# Fitting a nanobody to a hemerythrin-like domain

Acidic and nonpolar side chains lie close together on this mostly helical site of a hemerythrin-like domain-containing protein from Sinorhizobium. The chemical problem is that covering nonpolar surface is favorable, while stripping water from carboxylates is costly. Every structure and outcome here is a prediction, with no experimental affinity data behind it.

Target: MTRQQRAVVWAKPAKEVARRLHPHFVREEEFALPPLSLLGALATGKLAPGMTDVLALTDRLEAELSGMLGEHKEIVAALGDLVAAVKAENMPKYTVFAQKLVLHARTEEEVLYPAAILVGHYVKRVLGR

Starting nanobody: QVQLQESGGGLVQAGGSLTLSCAVSGLPFKIYVMGWFRQAPGKEREFVAAIGTGIGRTYYTDSVKGRFTISRDNAKNTVFLQMNSLKPEDTAVYYCAARLAGPSDRIRYPDSYKYWGQGTQVTVSS

Modelled complex:
Amino acid sequence: MTRQQRAVVWAKPAKEVARRLHPHFVREEEFALPPLSLLGALATGKLAPGMTDVLALTDRLEAELSGMLGEHKEIVAALGDLVAAVKAENMPKYTVFAQKLVLHARTEEEVLYPAAILVGHYVKRVLGR
Amino acid sequence: QVQLQESGGGLVQAGGSLTLSCAVSGLPFKIYVMGWFRQAPGKEREFVAAIGTGIGRTYYTDSVKGRFTISRDNAKNTVFLQMNSLKPEDTAVYYCAARLAGPSDRIRYPDSYKYWGQGTQVTVSS
Repeated sequence: MTRQQRAVVWAKPAKEVARRLHPHFVREEEFALPPLSLLGALATGKLAPGMTDVLALTDRLEAELSGMLGEHKEIVAALGDLVAAVKAENMPKYTVFAQKLVLHARTEEEVLYPAAILVGHYVKRVLGR
Repeated sequence: QVQLQESGGGLVQAGGSLTLSCAVSGLPFKIYVMGWFRQAPGKEREFVAAIGTGIGRTYYTDSVKGRFTISRDNAKNTVFLQMNSLKPEDTAVYYCAARLAGPSDRIRYPDSYKYWGQGTQVTVSS
């Protein structure tokens, strides 16, 4: 198999993963993950009035949660296609990266997104919003 | 009370370097995108650089790419602008600004930033 033929076999699945990851990552940075940065202060009772600004982010995450989960399903499917193509080319490094991304997505769904939403609920209750 | 305080400005010869700092208080610093803007006399305030939350994606205006580096220290609630290879055209008052995390398509626009410092003068002589 030539170098050019090998690149064609897995280039399409890799491109599909990248195309789906970029807009999802942008949305995570815009609203889904930043609220988590307050956890340390909130856990130790360190409150500041400006923390109510976080509600704009956490309200959006709650409103868009099903869309974020749907994007995860699409990304996991694209990673499955990449793994299959990479395995045929015996490139185990890319399989490891794909497995880590799947684990990261599950951690976001089970832990990080719920924790970010909880931050918003807690701030609303203790700071009166 | 929210406060953004710039420091590190001054007079420097062309080709020189300066580091600007901006100390932030009264905000949950980690959820804010931090930016630097500058305003030369008679001109509108223009975007210089910004650094996002989390992993800290950086943004630069074209004229400073490769010369300026923005960074943040979340433990010290401080954002920095390392300015190298300074040119007379960099002469301006430099402002630190903060905006809540959100869509990055307006990150270069001053009206998307809620909080502003008072500014620090940078003068680059020929």

Numbering is sequential along each chain and follows no antibody scheme. Substitutions are always in the binder.

## 1. Positions 32, 53 and 102

The substitutions are Y to I at position 32, T to S at 53 and G to S at 102. Binder Y32 hydrogen-bonds to target D53, T53 grazes target E29 and P34, and G102 shares a backbone hydrogen bond with target E30. Compared with the start, this variant is predicted to reduce affinity sharply. No reliable pose emerges to explain the loss.

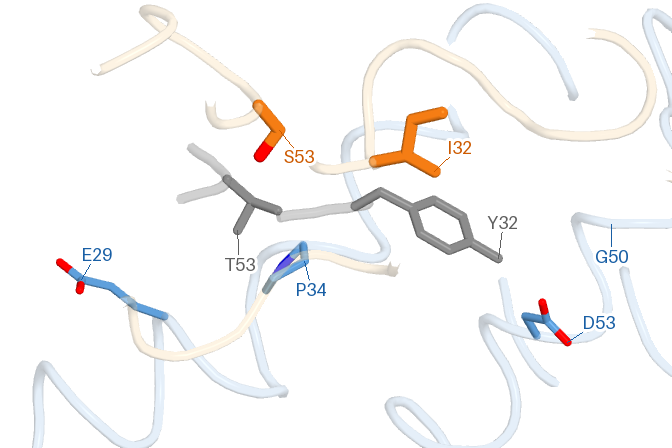
Y to I at 32 and T to S at 53 near target E29, P34 and D53, with old side chains gray, new ones orange and target residues blue. Throughout, dashed lines are the polar contacts of just the one model drawn; the text counts only contacts that most of the models share.

## 2. Positions 32 and 102

Y to N at position 32 and G to A at 102 replace the same partners of target D53 and E30. This variant is expected to bind far more weakly than the start. Its placement is also uncertain.

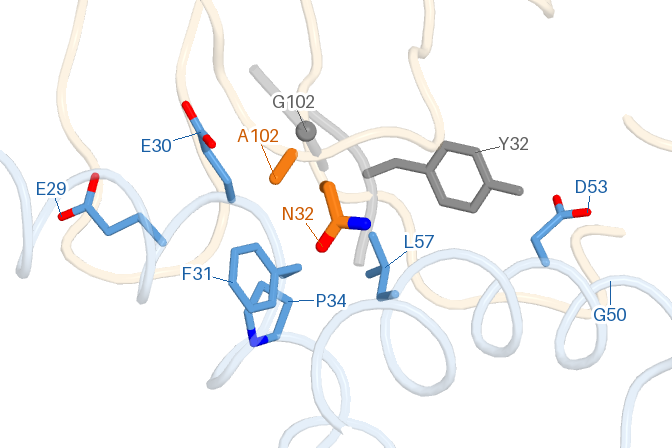
Y to N at 32 and G to A at 102, overlaid on the earlier pose near target E30 and D53.

## 3. Positions 54 and 55

Consider G to L at position 54 and I to F at 55, in CDR2. The glycine has no steady contact, and the isoleucine only brushes target E29. The pair helps predicted binding and is carried forward. Leucine now rests on target L33 and phenylalanine against target E29, so added buried surface is the likely benefit.

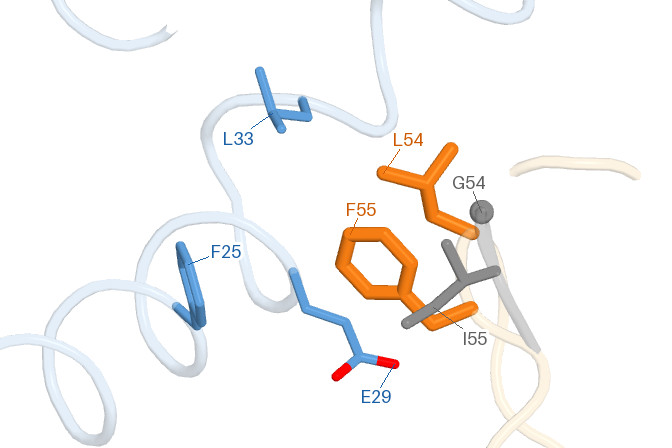
G to L at 54 and I to F at 55 beside target F25, E29 and L33.

## 4. Positions 32 and 102

Y to F at position 32 removes the hydroxyl from the partner of target D53, while G to K at 102 adds bulk beside target E30. Against the best design so far, the variant loses heavily on predicted affinity. Without a dependable pose, the cause stays unresolved.

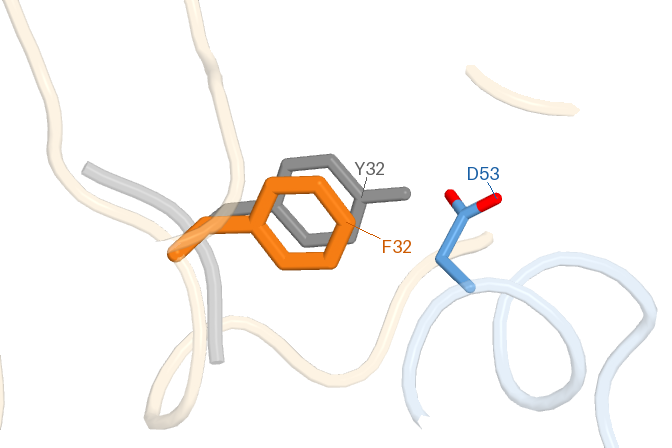
Y to F at 32 beside target D53.

## 5. Position 52

G to R at position 52 replaces a CDR2 residue with no stable target contact. This single substitution is predicted to enhance affinity greatly over the best design so far, and it is kept. The arginine only skims target E29 and E30, but binder R57 gains a salt bridge to target E29, and binder L54 and F55 reach target P34 and L33, respectively. It probably complements the acidic patch and helps position its loop.

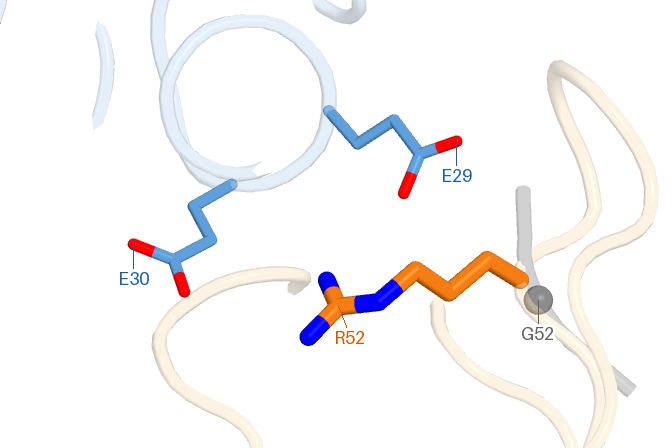
G to R at 52 near target E29 and E30.

## 6. Positions 31, 57 and 101

I to L at position 31 accompanies R to H at 57 and A to G at 101. The isoleucine contacts target P34, D53 and V54, the arginine pairs with target E29, and the alanine meets target L57. Binding is expected to be far weaker than for the best design so far. Leucine keeps the same partners, but histidine offers only a hydrogen bond and glycine little contact. The lost salt bridge and thinner packing may both matter.

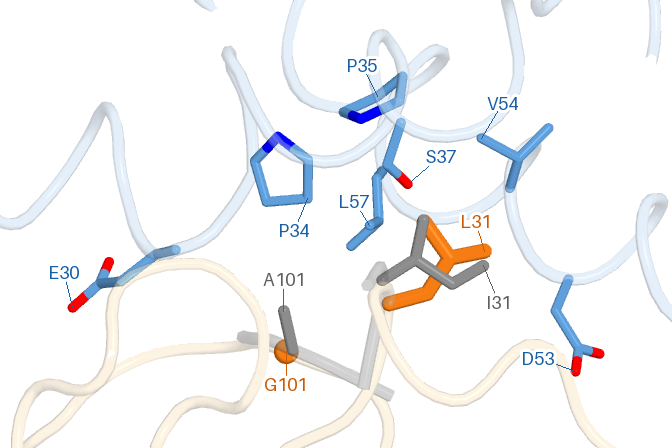
I to L at 31 and A to G at 101 near target P34, V54 and L57.

## 7. Positions 28, 55 and 102

Take P to D at position 28, F to M at 55 and G to A at 102. The proline lies against target L38, G50 and M51, the phenylalanine covers target L33, and the glycine bonds to target E30. The combination badly hurts predicted binding. Aspartate leaves the nonpolar patch, methionine shifts to target E29, and alanine touches target E30 without the backbone bond. Misplaced charge and that missing bond are plausible causes.

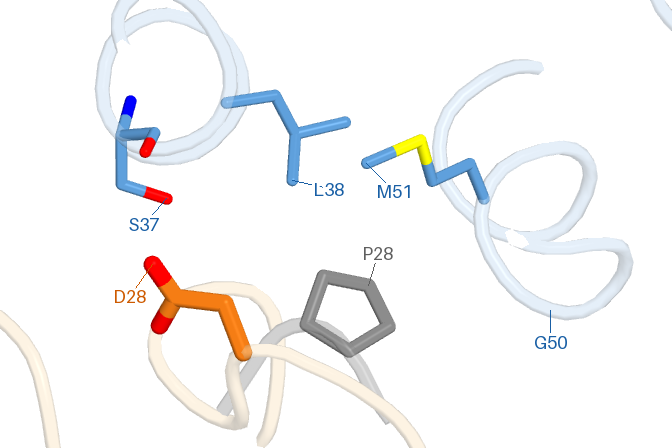
P to D at 28 near target S37, L38, G50 and M51.

## 8. Positions 28, 31 and 55

P to Q at position 28, I to L at 31 and F to M at 55 alter residues touching target L38, P34 and L33, respectively. Against the best design so far, this variant wins on predicted affinity, and all three are retained. Glutamine contacts target L38 and M51, leucine keeps isoleucine's partners, and methionine meets target E29. Binder S104 gains hydrogen bonds to target E30, perhaps outweighing the bonds that binder K114 and Y115 lose to target D53. No single substitution can take the credit.

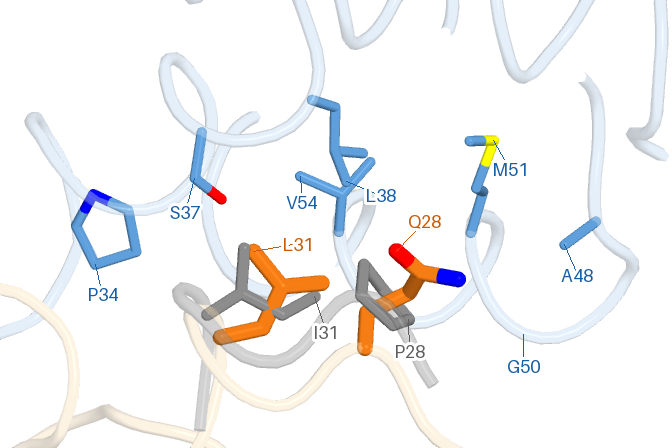
P to Q at 28 and I to L at 31 near target P34, L38, M51 and V54.

## 9. Positions 30 and 31

K to S at position 30 shortens a residue resting on target S37, and L to I at 31 reshapes one on target P34, D53 and V54. Compared with the best design so far, the pair is predicted to reduce affinity. Serine makes only glancing contact, and binder S104 loses its bonds to target E30. Either could contribute.

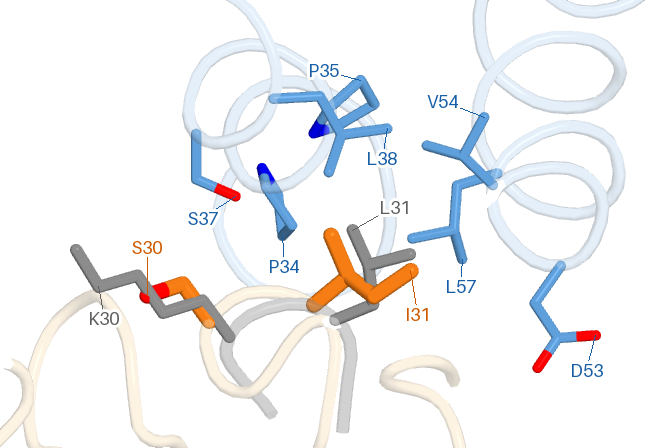
K to S at 30 and L to I at 31 near target P34, S37 and V54.

## 10. Positions 28, 52 and 54

Q to N at position 28, R to A at 52 and L to R at 54 change residues touching target M51, E30 and L33, respectively. The variant is expected to show much weaker binding than the best design so far. Asparagine misses target M51, and alanine has no steady partner. Binder R54 gains a salt bridge to target E29 as binder R57 loses its own, suggesting that the placement of positive charge matters.

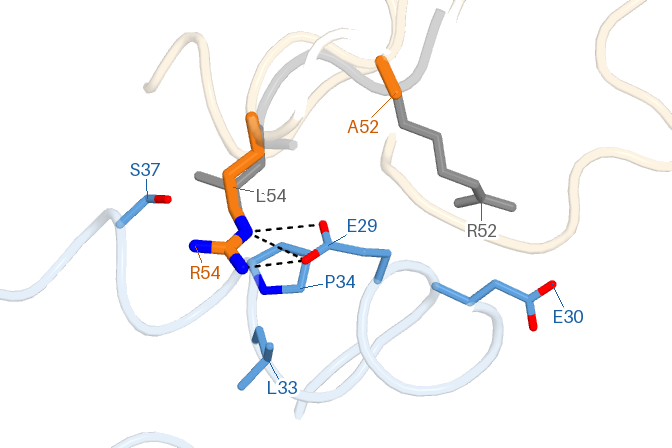
R to A at 52 and L to R at 54 near target E29, E30 and L33.

## 11. Positions 28 and 31

Consider Q to R at position 28, which contacts target L38 and M51, with L to I at 31, beside target P34, D53 and V54. The pair hurts predicted binding. Both positions keep those partners, but binder R52 and S104 let go of target E30 while bonds to target D53 return. This apparently undoes the trade made in variant 8.

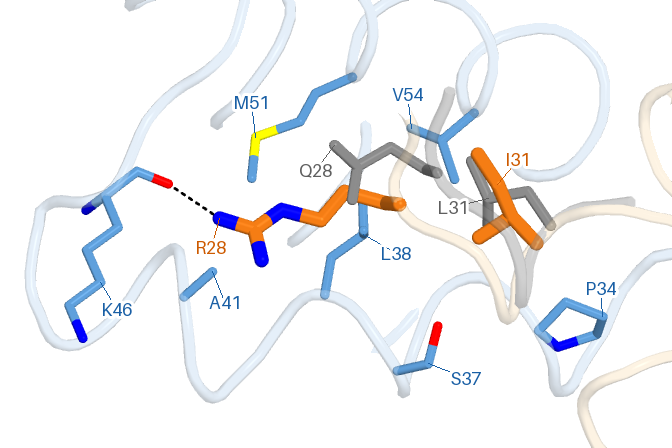
Q to R at 28 and L to I at 31 near target P34, L38 and M51.

## 12. Positions 31 and 102

L to D at position 31 and G to Q at 102 replace the residue covering target P34 and V54 and the backbone partner of target E30. Against the best design so far, the variant loses heavily on computed affinity. No trustworthy pose results, though a carboxylate near target V54 and D53 is plausibly unfavorable.

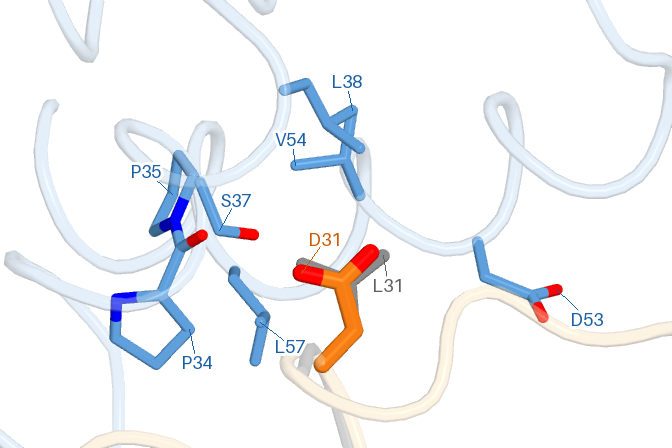
L to D at 31, overlaid on the earlier pose near target P34, D53 and V54.

## 13. Position 103

P to G at position 103 changes a CDR3 residue that grazes target E30 and R60. It is predicted to roughly preserve affinity, and the best design so far stands. Glycine makes equally faint contact, so the proline ring seems to contribute little.

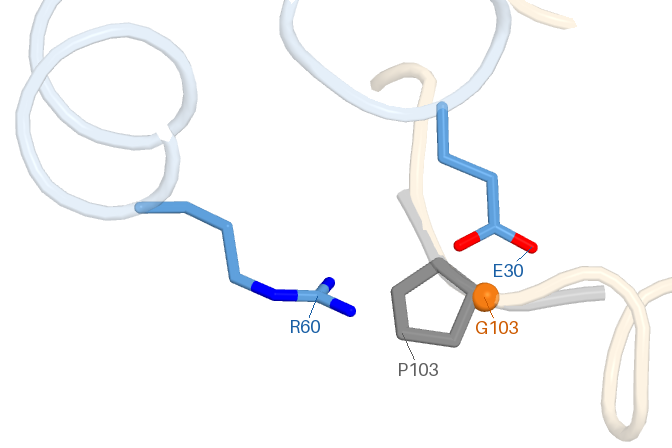
P to G at 103 near target E30 and R60.

## 14. Position 100

L to H at position 100 replaces a side chain lying against target D53 and L57. This variant is expected to show weaker binding than the best design so far. Histidine hydrogen-bonds to target D53 but leaves target L57. The nonpolar contact appears worth more, even with a new salt bridge between binder R52 and target E30.

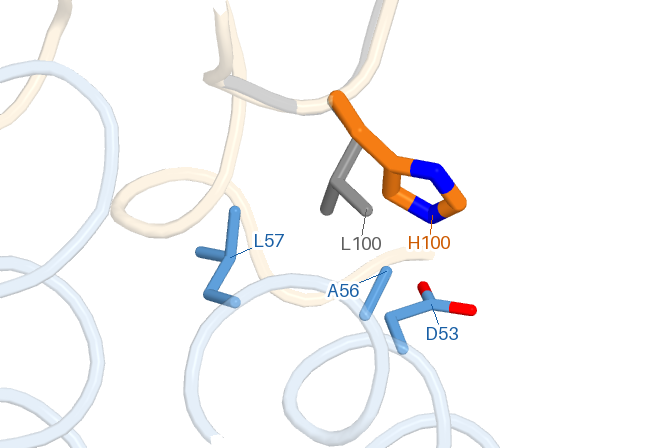
L to H at 100 near target D53, A56 and L57.

## 15. Positions 54, 55 and 100

Take L to P at position 54, M to A at 55 and L to Y at 100, whose old partners include target L33, E29 and L57, respectively. Together they severely hurt predicted binding. Both CDR2 positions keep their partners, while tyrosine, like histidine, trades target L57 for a bond to target D53. That trade and the smaller CDR2 side chains may share responsibility.

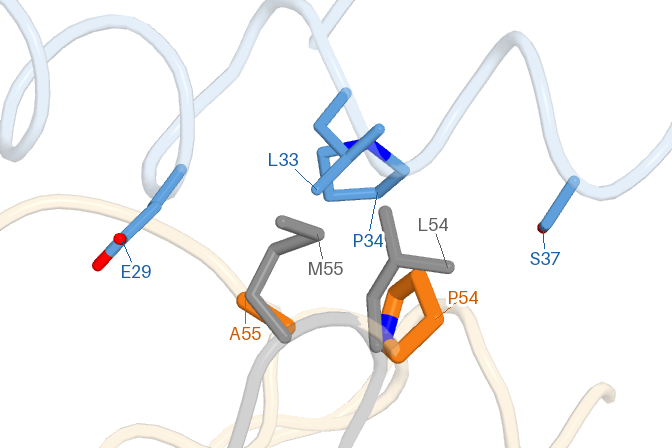
L to P at 54 and M to A at 55 near target E29, L33 and P34.

## 16. Positions 28, 31 and 54

Q to L at position 28, L to I at 31 and L to G at 54 alter contacts with target L38, V54 and L33, respectively. Against the best design so far, the variant loses by a wide margin on predicted affinity. The CDR1 positions keep their partners, but glycine abandons target L33 and P34, the likeliest cost.

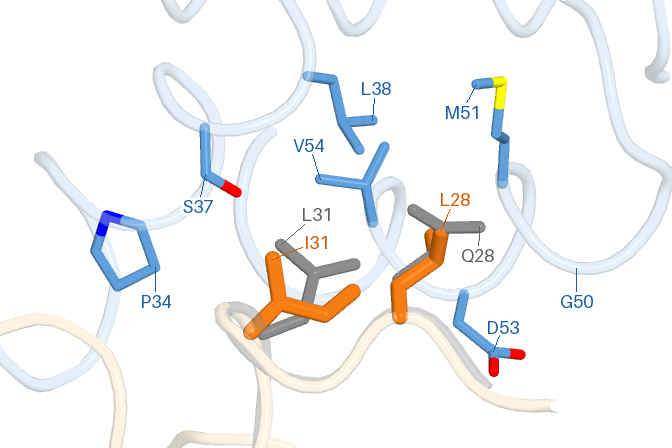
Q to L at 28 and L to I at 31 near target P34, L38 and M51.

## 17. Positions 52 and 100

R to A at position 52 and L to R at 100 replace residues contacting target E30 and target D53 and L57, respectively. Compared with the best design so far, they are predicted to reduce affinity greatly. Alanine loses contact, and arginine meets target D53 and A56 without a salt bridge. Its charge seemingly cannot repay the lost contacts.

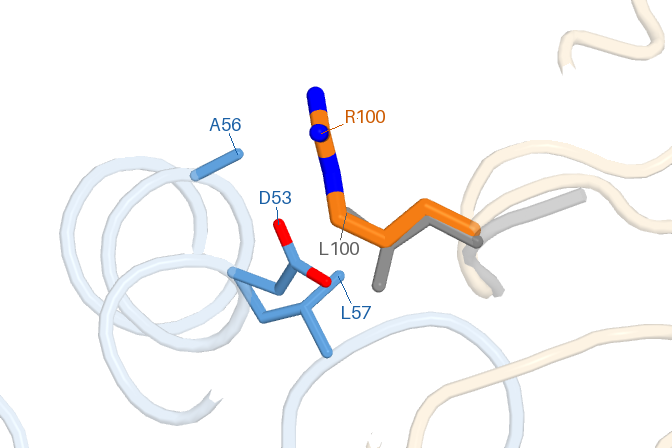
L to R at 100 near target D53, A56 and L57.

## The resulting design

Variant 8 is the overall best, with far stronger predicted binding than the start. It carries binder Q28, L31, R52, L54 and M55.

Final nanobody: QVQLQESGGGLVQAGGSLTLSCAVSGLQFKLYVMGWFRQAPGKEREFVAAIRTLMGRTYYTDSVKGRFTISRDNAKNTVFLQMNSLKPEDTAVYYCAARLAGPSDRIRYPDSYKYWGQGTQVTVSS

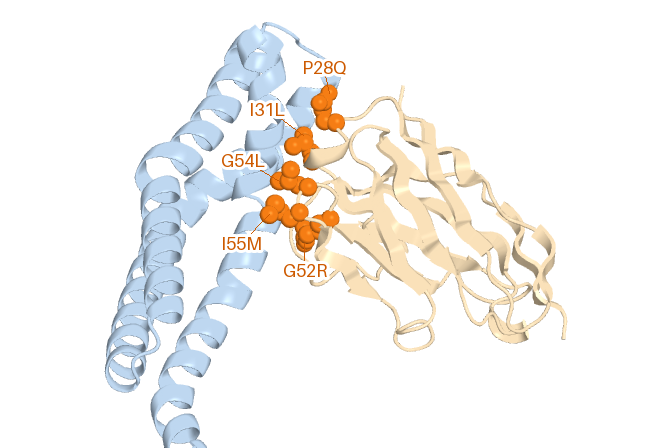
The final complex, with the target pale blue, the binder pale orange and the substituted side chains as orange spheres.

## What this target wants

The predictions favor arginine at binder positions 52 and 57, facing target E29 and E30. They also favor leucine at 31, 54 and 100, covering target L33, P34, V54 and L57. Among these, only positions 52 and 100 are tested alone. Binder Q28, K30, M55 and A101 extend the packing, while position 103 tolerates glycine.

The favored designs keep binder Y32 bonded to target D53 and binder G102 bonded to the backbone of target E30. Every variant replacing either fares far worse in prediction, although always alongside other substitutions. The predictions also argue against aspartate at 28 or 31, shrinking 52 or 54, and giving up target L57 for a polar contact.